# A nanobody interface with a DjlA N-terminal domain protein

The target is a Flammeovirga protein containing a co-chaperone DjlA N-terminal domain, and the sequence shown may cover only one domain of it.

Target sequence: MNTLPKDLTILETFNFSADEKLSILRFSNMIAAADGKVHKGEITFMVDLIENLKLPISAPLEANNLSFDDVASTIKKMTINKKVLAFEIFKSMIESDNEVHEKEVKIFHKLRMMIDPKKNLNI

The site combines helices and loops, with hydrophobic side chains alongside both acidic and basic ones. The binder is a 124-residue nanobody (VHH).

Starting binder: QVQLQQSGGGLVQAGGSLRLSCAASGRTSSIFLLGWFRQAPGKEREFVGGIIPLFGVITYADSVRGRFTISRDDAKATVYLQMNSLKPEDTAVYYCATTTDLRNYDSAEKQDIWGQGTQVTVSS

Co-folded model of the target and the binder:
Amino acid sequence: MNTLPKDLTILETFNFSADEKLSILRFSNMIAAADGKVHKGEITFMVDLIENLKLPISAPLEANNLSFDDVASTIKKMTINKKVLAFEIFKSMIESDNEVHEKEVKIFHKLRMMIDPKKNLNI
Amino acid sequence: QVQLQQSGGGLVQAGGSLRLSCAASGRTSSIFLLGWFRQAPGKEREFVGGIIPLFGVITYADSVRGRFTISRDDAKATVYLQMNSLKPEDTAVYYCATTTDLRNYDSAEKQDIWGQGTQVTVSS
Repeated sequence: MNTLPKDLTILETFNFSADEKLSILRFSNMIAAADGKVHKGEITFMVDLIENLKLPISAPLEANNLSFDDVASTIKKMTINKKVLAFEIFKSMIESDNEVHEKEVKIFHKLRMMIDPKKNLNI
Repeated sequence: QVQLQQSGGGLVQAGGSLRLSCAASGRTSSIFLLGWFRQAPGKEREFVGGIIPLFGVITYADSVRGRFTISRDDAKATVYLQMNSLKPEDTAVYYCATTTDLRNYDSAEKQDIWGQGTQVTVSS
């Protein structure tokens, strides 16, 4: 099983729309900020994500306008394959500093339950 | 161009507190992050903590986590370092600095602009 931080280059093949990219970036940042303890691994992952999504470095400012509900709405409309990849990115963000934090997992599961309440996707 | 003006500092007894300020002027919209560094006599500059406004995050070196707090006042373009429970080993010249190199925000060699430095002395 690959680790998504090293395989972010596959993001180009999924042809995410601009709104989808900003939603992925926004939720990744929500994970990083969830417990108020941000480590270098999380910051490095965010920079890698911006680059692999082909976004300008200012993209986090634009993404900050998106609420949790905005993000959830956008992700809910994605194709199955896009949803699975987005959630692999979020899992990788949680694991980016080699520690798993309770508040990061909580916000991740909140989104997962909104997107796949019946657990029909392997996310 | 960006300029960083520091204030605060001085002499304080162990266990005490000090607050440092770093006021940015010029083209402050180009500041992607602002960090605090310190240099004790005979040592290299080391990262203390920093704020990355683009991501809305604040990070700290392990040696100061829980004792130091970074905050900002966007209207004044000023970042603060609140230092509590000070120890003699916190004695150093403190610098604020900024860089556009987000991956290397904690590296003294990768900072683009430095404040003038402020002495903090903690007596036992």

Numbering is sequential along each chain and follows no antibody scheme. The target's site runs from a helical stretch around N29, through a loop bearing V38 and H39, to helical residues between K40 and E51. It also takes in loop residue I57 and helical P60 and L61.

All structures and binding outcomes here are computed, and none is measured. Each trial modifies the best design so far, called the reference, and is compared with it. The starting binder is the first reference.

## CDR3 against target V47 and its charged neighbours

Trial 1 makes the substitution L102E, which likely disfavors complex formation by a wide margin. In the reference, L102 of CDR3 rests against target V47, whereas the glutamate variant cannot be placed on the target with confidence. A plausible reason is the cost of pressing a charge against a hydrophobic side chain, particularly with the target's acidic D48 and E51 nearby.

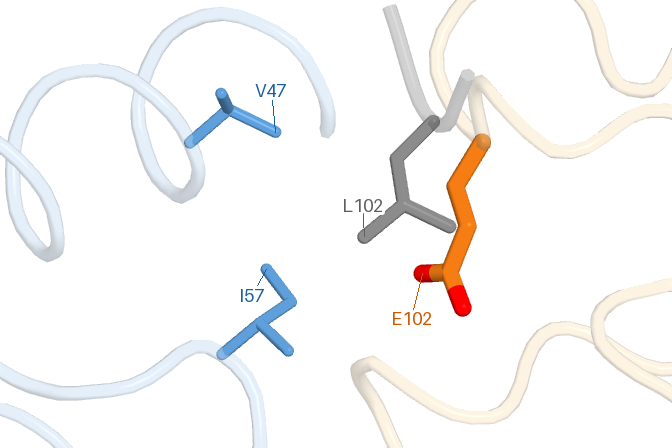
L102E beside target V47 and I57, with the old side chain in gray, the new one in orange and target residues in blue. Only one of the repeated predictions is pictured each time, with dashes for its possible hydrogen bonds; the text counts only contacts that most of the models share.

The I58Y+R103K variant of trial 2 is dropped, as it is predicted to bind worse. Binder I58, in CDR2, only grazes target V38, while R103, in CDR3, lies against target V47 and forms salt bridges with D48 and E51. The variant has no reliable bound arrangement. Lysine keeps the charge but lacks arginine's broad guanidinium group, which may be needed to reach both acids, although the tyrosine could also be responsible.

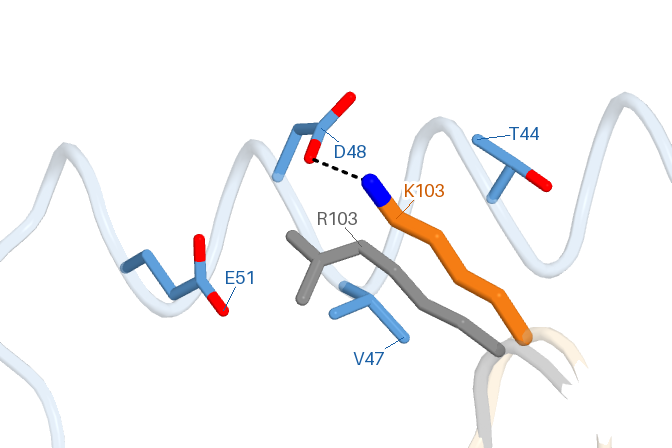
R103K with target T44, V47, D48 and E51.

Once D106A is introduced in trial 3, the nanobody becomes a much weaker binder in the prediction. D106 of CDR3 touches target K40 and forms a salt bridge with it. Alanine has no charge to offer the lysine, and the binder's placement becomes uncertain, suggesting that this ion pair helps anchor the loop.

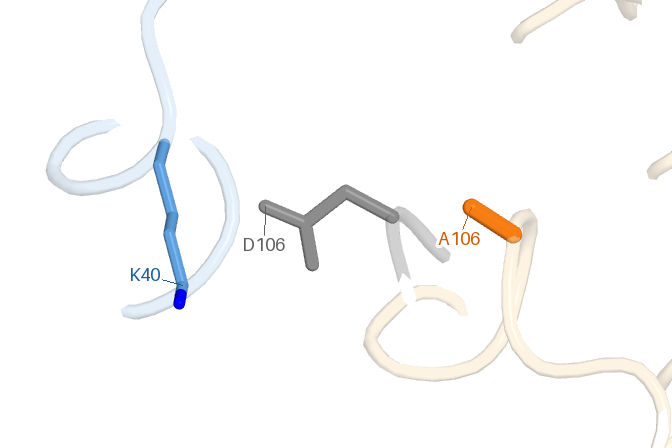
D106A with target K40.

## CDR2 against the hydrophobic patch

In the presence of L54R+K110A, trial 4, predicted binding appears enhanced. Binder L54, in CDR2, contacts target I57 and L61, and arginine retains only L61. Position 110, in CDR3, makes no lasting target contact as either lysine or alanine. Two hydrogen bonds appear elsewhere, from binder framework residue R65 to target H39 and from binder Y105 to the backbone of target K40. These may explain the gain, but neither substitution can be credited alone. Both pass into the new reference.

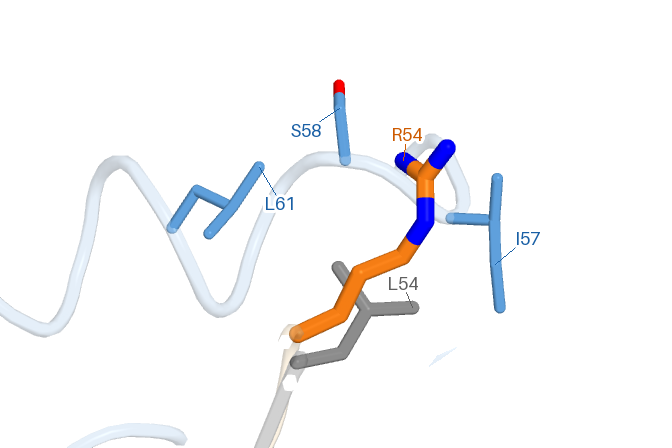
L54R with target I57, S58 and L61.

F55N, applied to this reference in trial 5, is predicted to yield a far looser binder. F55 of CDR2 nestles among target M46, V47, I50 and P60, and its backbone hydrogen-bonds to target N29. With asparagine, no convincing complex emerges. The backbone bond remains chemically possible, so the likelier problem is that a small polar side chain cannot cover this hydrophobic surface as the ring does.

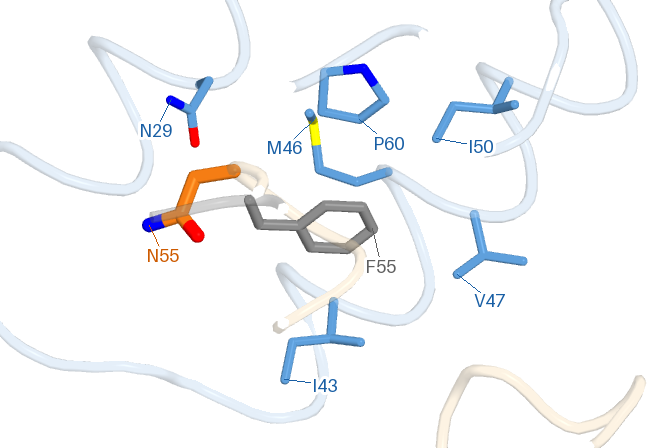
F55N among target N29, I43, M46, V47, I50 and P60.

## CDR3 along the helix and CDR1 at target I57

In trial 6, Y105G likely disfavors complex formation strongly. Y105 of CDR3 lies against target K40 and I43 and hydrogen-bonds to the K40 backbone. The glycine variant has no dependable placement. Removing the side chain takes away its packing surface and may also make the loop more flexible.

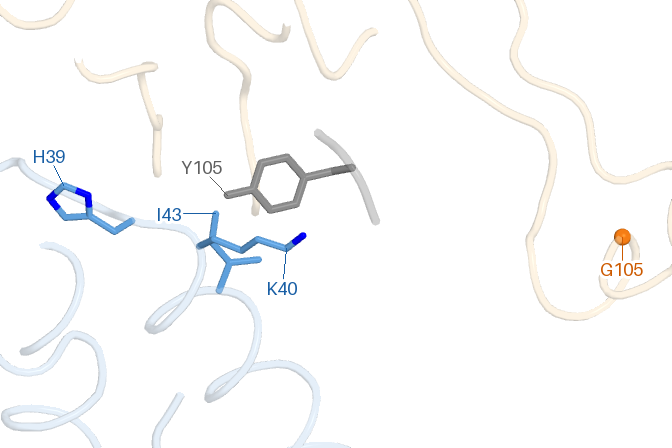
Y105G, overlaid on the reference pose, with target H39, K40 and I43.

The F32I+R103P variant of trial 7 is dropped, with far worse computed binding. In the reference, F32 of CDR1 contacts target I57, and binder R103 engages target V47, D48 and E51. No trustworthy pose remains after the change. Proline removes the positive charge and constrains the backbone, while isoleucine replaces a flat ring with a smaller branched group. Their contributions cannot be separated here.

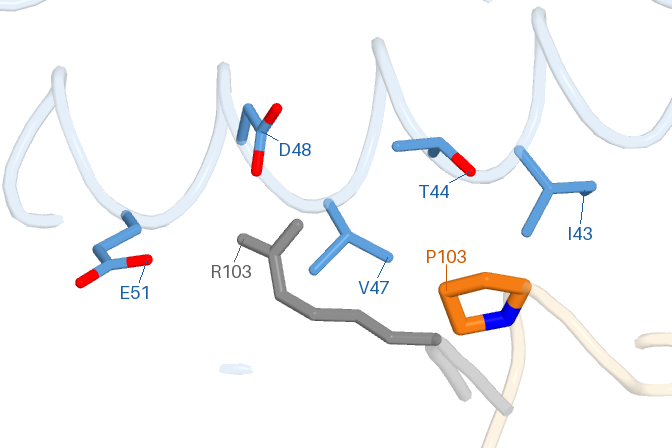
R103P with target I43, T44, V47, D48 and E51.

## CDR2 at target V38 and L61

Once T59F+L102D is introduced in trial 8, the nanobody is expected to become a much weaker binder. T59 of CDR2 hydrogen-bonds to the backbone of target V38 and touches I43, while binder L102 meets target V47 and I57 in this reference. The variant's binding geometry is unresolved. Either change could do harm, since phenylalanine replaces a hydroxyl with bulk and aspartate brings charge to a hydrophobic contact, as glutamate does in trial 1.

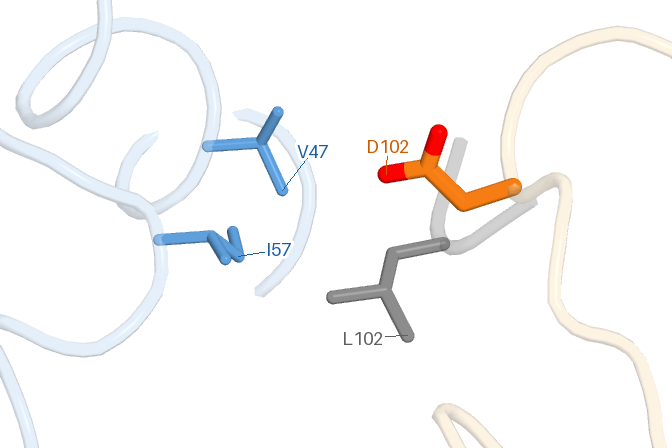
L102D, overlaid on the reference pose, with target V47 and I57.

With T59E in trial 9, modelled binding appears greatly diminished. Glutamate loses threonine's backbone hydrogen bond and its contact with target I43, and merely brushes target V38 and H39. The binder also shifts, so that its F55 leans on target N29 instead of hydrogen-bonding to it and leaves V47 and I50. A small hydroxyl-bearing residue at position 59 thus seems to help align the rest of CDR2.

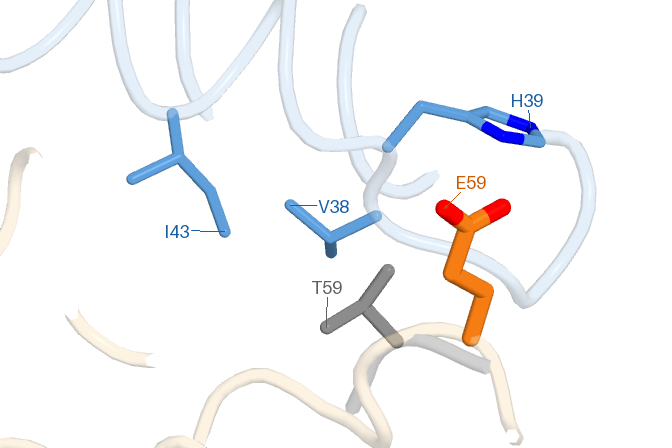
T59E with target V38, H39 and I43.

R54P, applied in trial 10, yields a binder predicted to be about equivalent to the reference, so arginine stays. Its contact with target L61 gives way to glancing proline contacts with I57, P60 and L61. The arginine's charge and length therefore seem to matter little at this position.

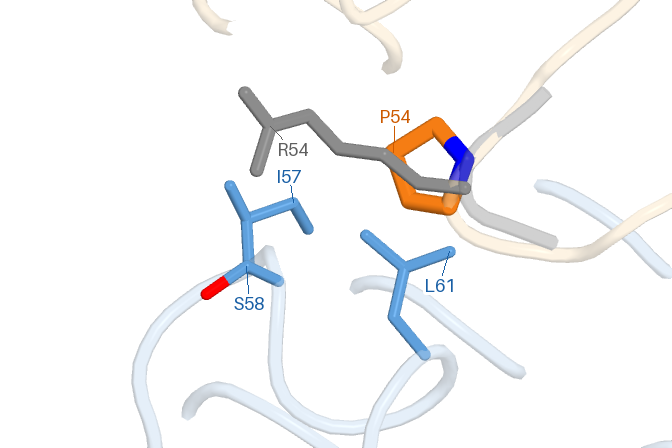
R54P with target I57, S58 and L61.

## The CDR3 salt bridges

In trial 11, R103N likely disfavors complex formation to a large degree. Arginine reaches past target V47 to pair with D48 and E51, whereas the asparagine variant cannot be positioned reliably. Asparagine can form hydrogen bonds but is short and neutral, so polarity alone appears insufficient.

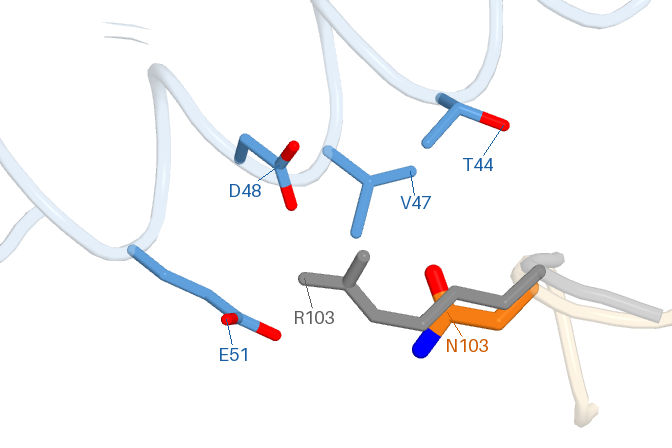
R103N, overlaid on the reference pose, with target T44, V47, D48 and E51.

The D106P variant of trial 12 is dropped, being predicted to bind far worse. It removes the carboxylate that pairs with target K40 and leaves the bound arrangement in doubt. Proline may also distort CDR3, but alanine fares similarly, so the missing salt bridge is the simplest shared explanation.

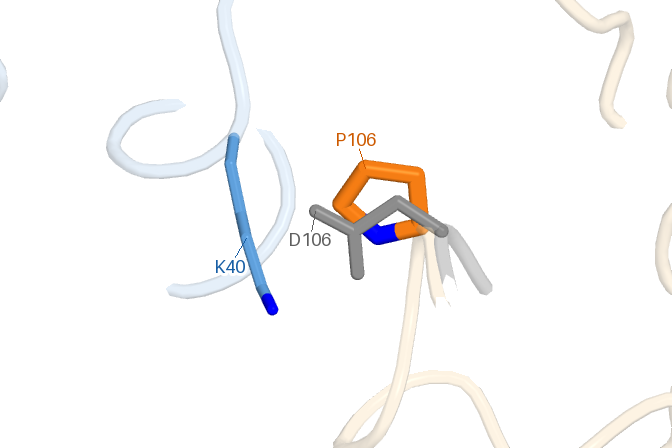
D106P, overlaid on the reference pose, with target K40.

Once R103G is introduced in trial 13, the design becomes a far weaker predicted binder. Glycine has no side chain to cover target V47 or reach D48 and E51, and no clear pose is found. Every replacement tried here is consistent with a need for arginine's combination of reach and charged head group, though only asparagine and glycine are tested alone.

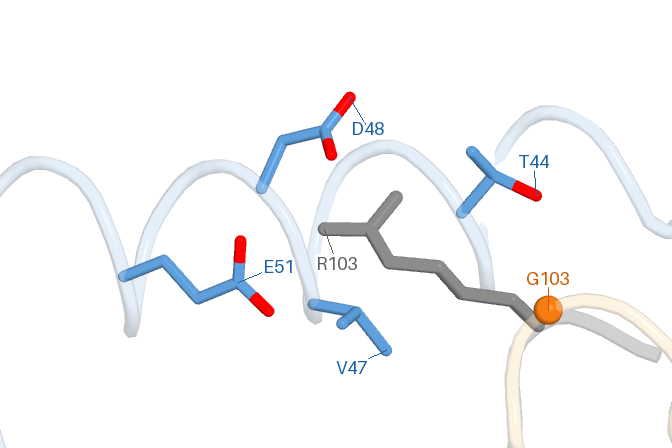
R103G, overlaid on the reference pose, with target T44, V47, D48 and E51.

## The nonpolar contacts of CDR2

In the presence of V57L, trial 14, computed binding appears enhanced, and this variant becomes the reference. Binder V57 touches only target V38, while leucine keeps that contact and extends to A32 and A33. The longer side chain plausibly covers nonpolar surface that valine cannot reach. Elsewhere, binder T59 gains packing against target V38, and the backbone of binder R103 gains a hydrogen bond to target K40.

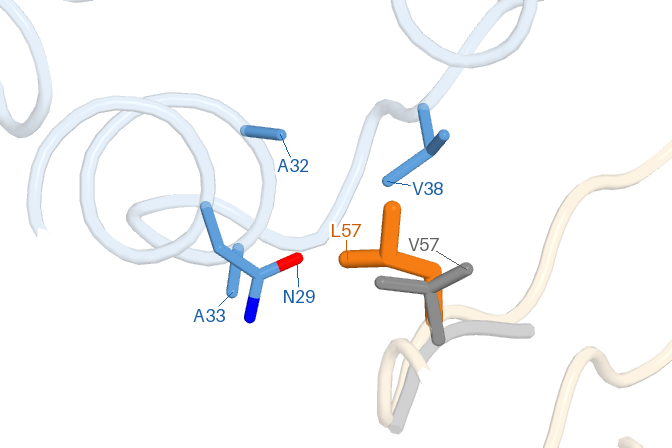
V57L with target N29, A32, A33 and V38.

I52V, applied in trial 15, yields a binder expected to roughly match the reference, which keeps its isoleucine. Binder I52 sits against target I43, and valine, one carbon smaller, scarcely reaches it. Close packing here seems to contribute little, perhaps because binder T59 and Y105 also cover that residue.

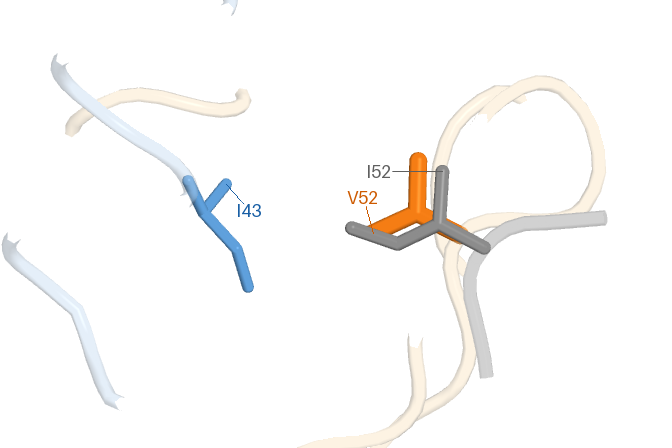
I52V with target I43.

In trial 16, R54F likely favors complex formation and is kept. Where arginine contacts only target L61, phenylalanine spreads across I57, S58 and L61. Binder L102 also picks up a contact with target I57. Since arginine and proline fare alike, the gain plausibly comes from the ring's broader coverage of this largely nonpolar surface more than from removing a charge.

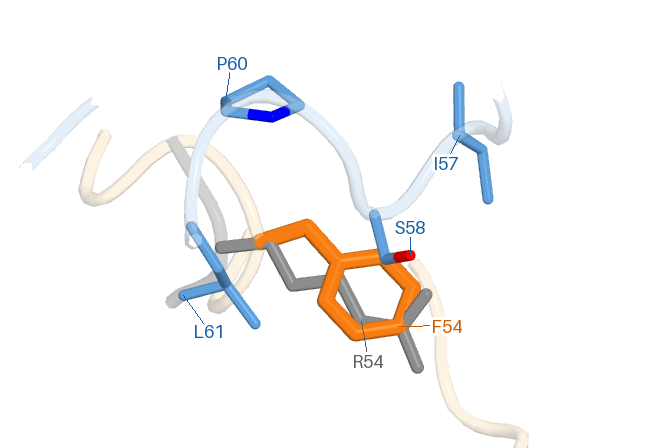
R54F with target I57, S58, P60 and L61.

## The whole interface

The best design is that of trial 16. It carries L54F+V57L+K110A relative to the starting binder, is predicted to bind far better than it, and has a confidently modelled interface.

Final binder: QVQLQQSGGGLVQAGGSLRLSCAASGRTSSIFLLGWFRQAPGKEREFVGGIIPFFGLITYADSVRGRFTISRDDAKATVYLQMNSLKPEDTAVYYCATTTDLRNYDSAEAQDIWGQGTQVTVSS

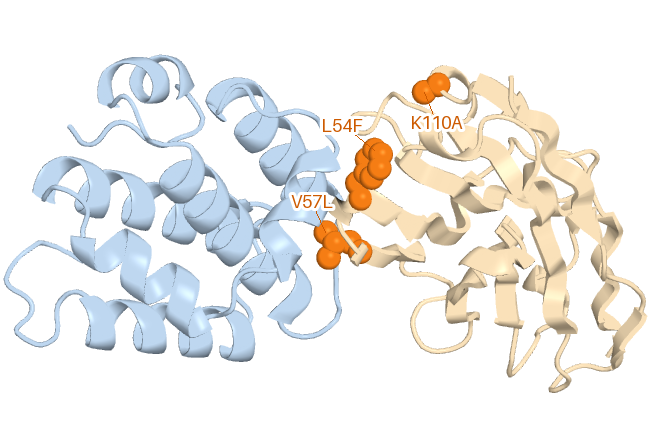
The whole final complex, with the target in pale blue, the binder in pale orange and the side chains that differ from the start as orange spheres.

The predictions favor a hydrophobic core flanked by matched charges. Binder F55 supplies an aromatic ring against target M46, V47, I50, I57 and P60, and binder L102 a nonpolar side chain against V47 and I57. Arginine is favored at 103 for target D48 and E51, and aspartate at 106 for target K40. Binder T59 and Y105 combine packing with hydrogen bonds to the target backbone at V38 and K40, respectively.

Around that core, the predictions favor fuller nonpolar coverage from CDR2, with phenylalanine at 54 and leucine at 57. Position 52 accepts isoleucine or valine, and the separate value of A110 is unknown. They argue against acidic residues at binder positions 59 and 102, a small polar residue at 55, loss of the tyrosine side chain at 105, and removal of the charge at 103 or 106.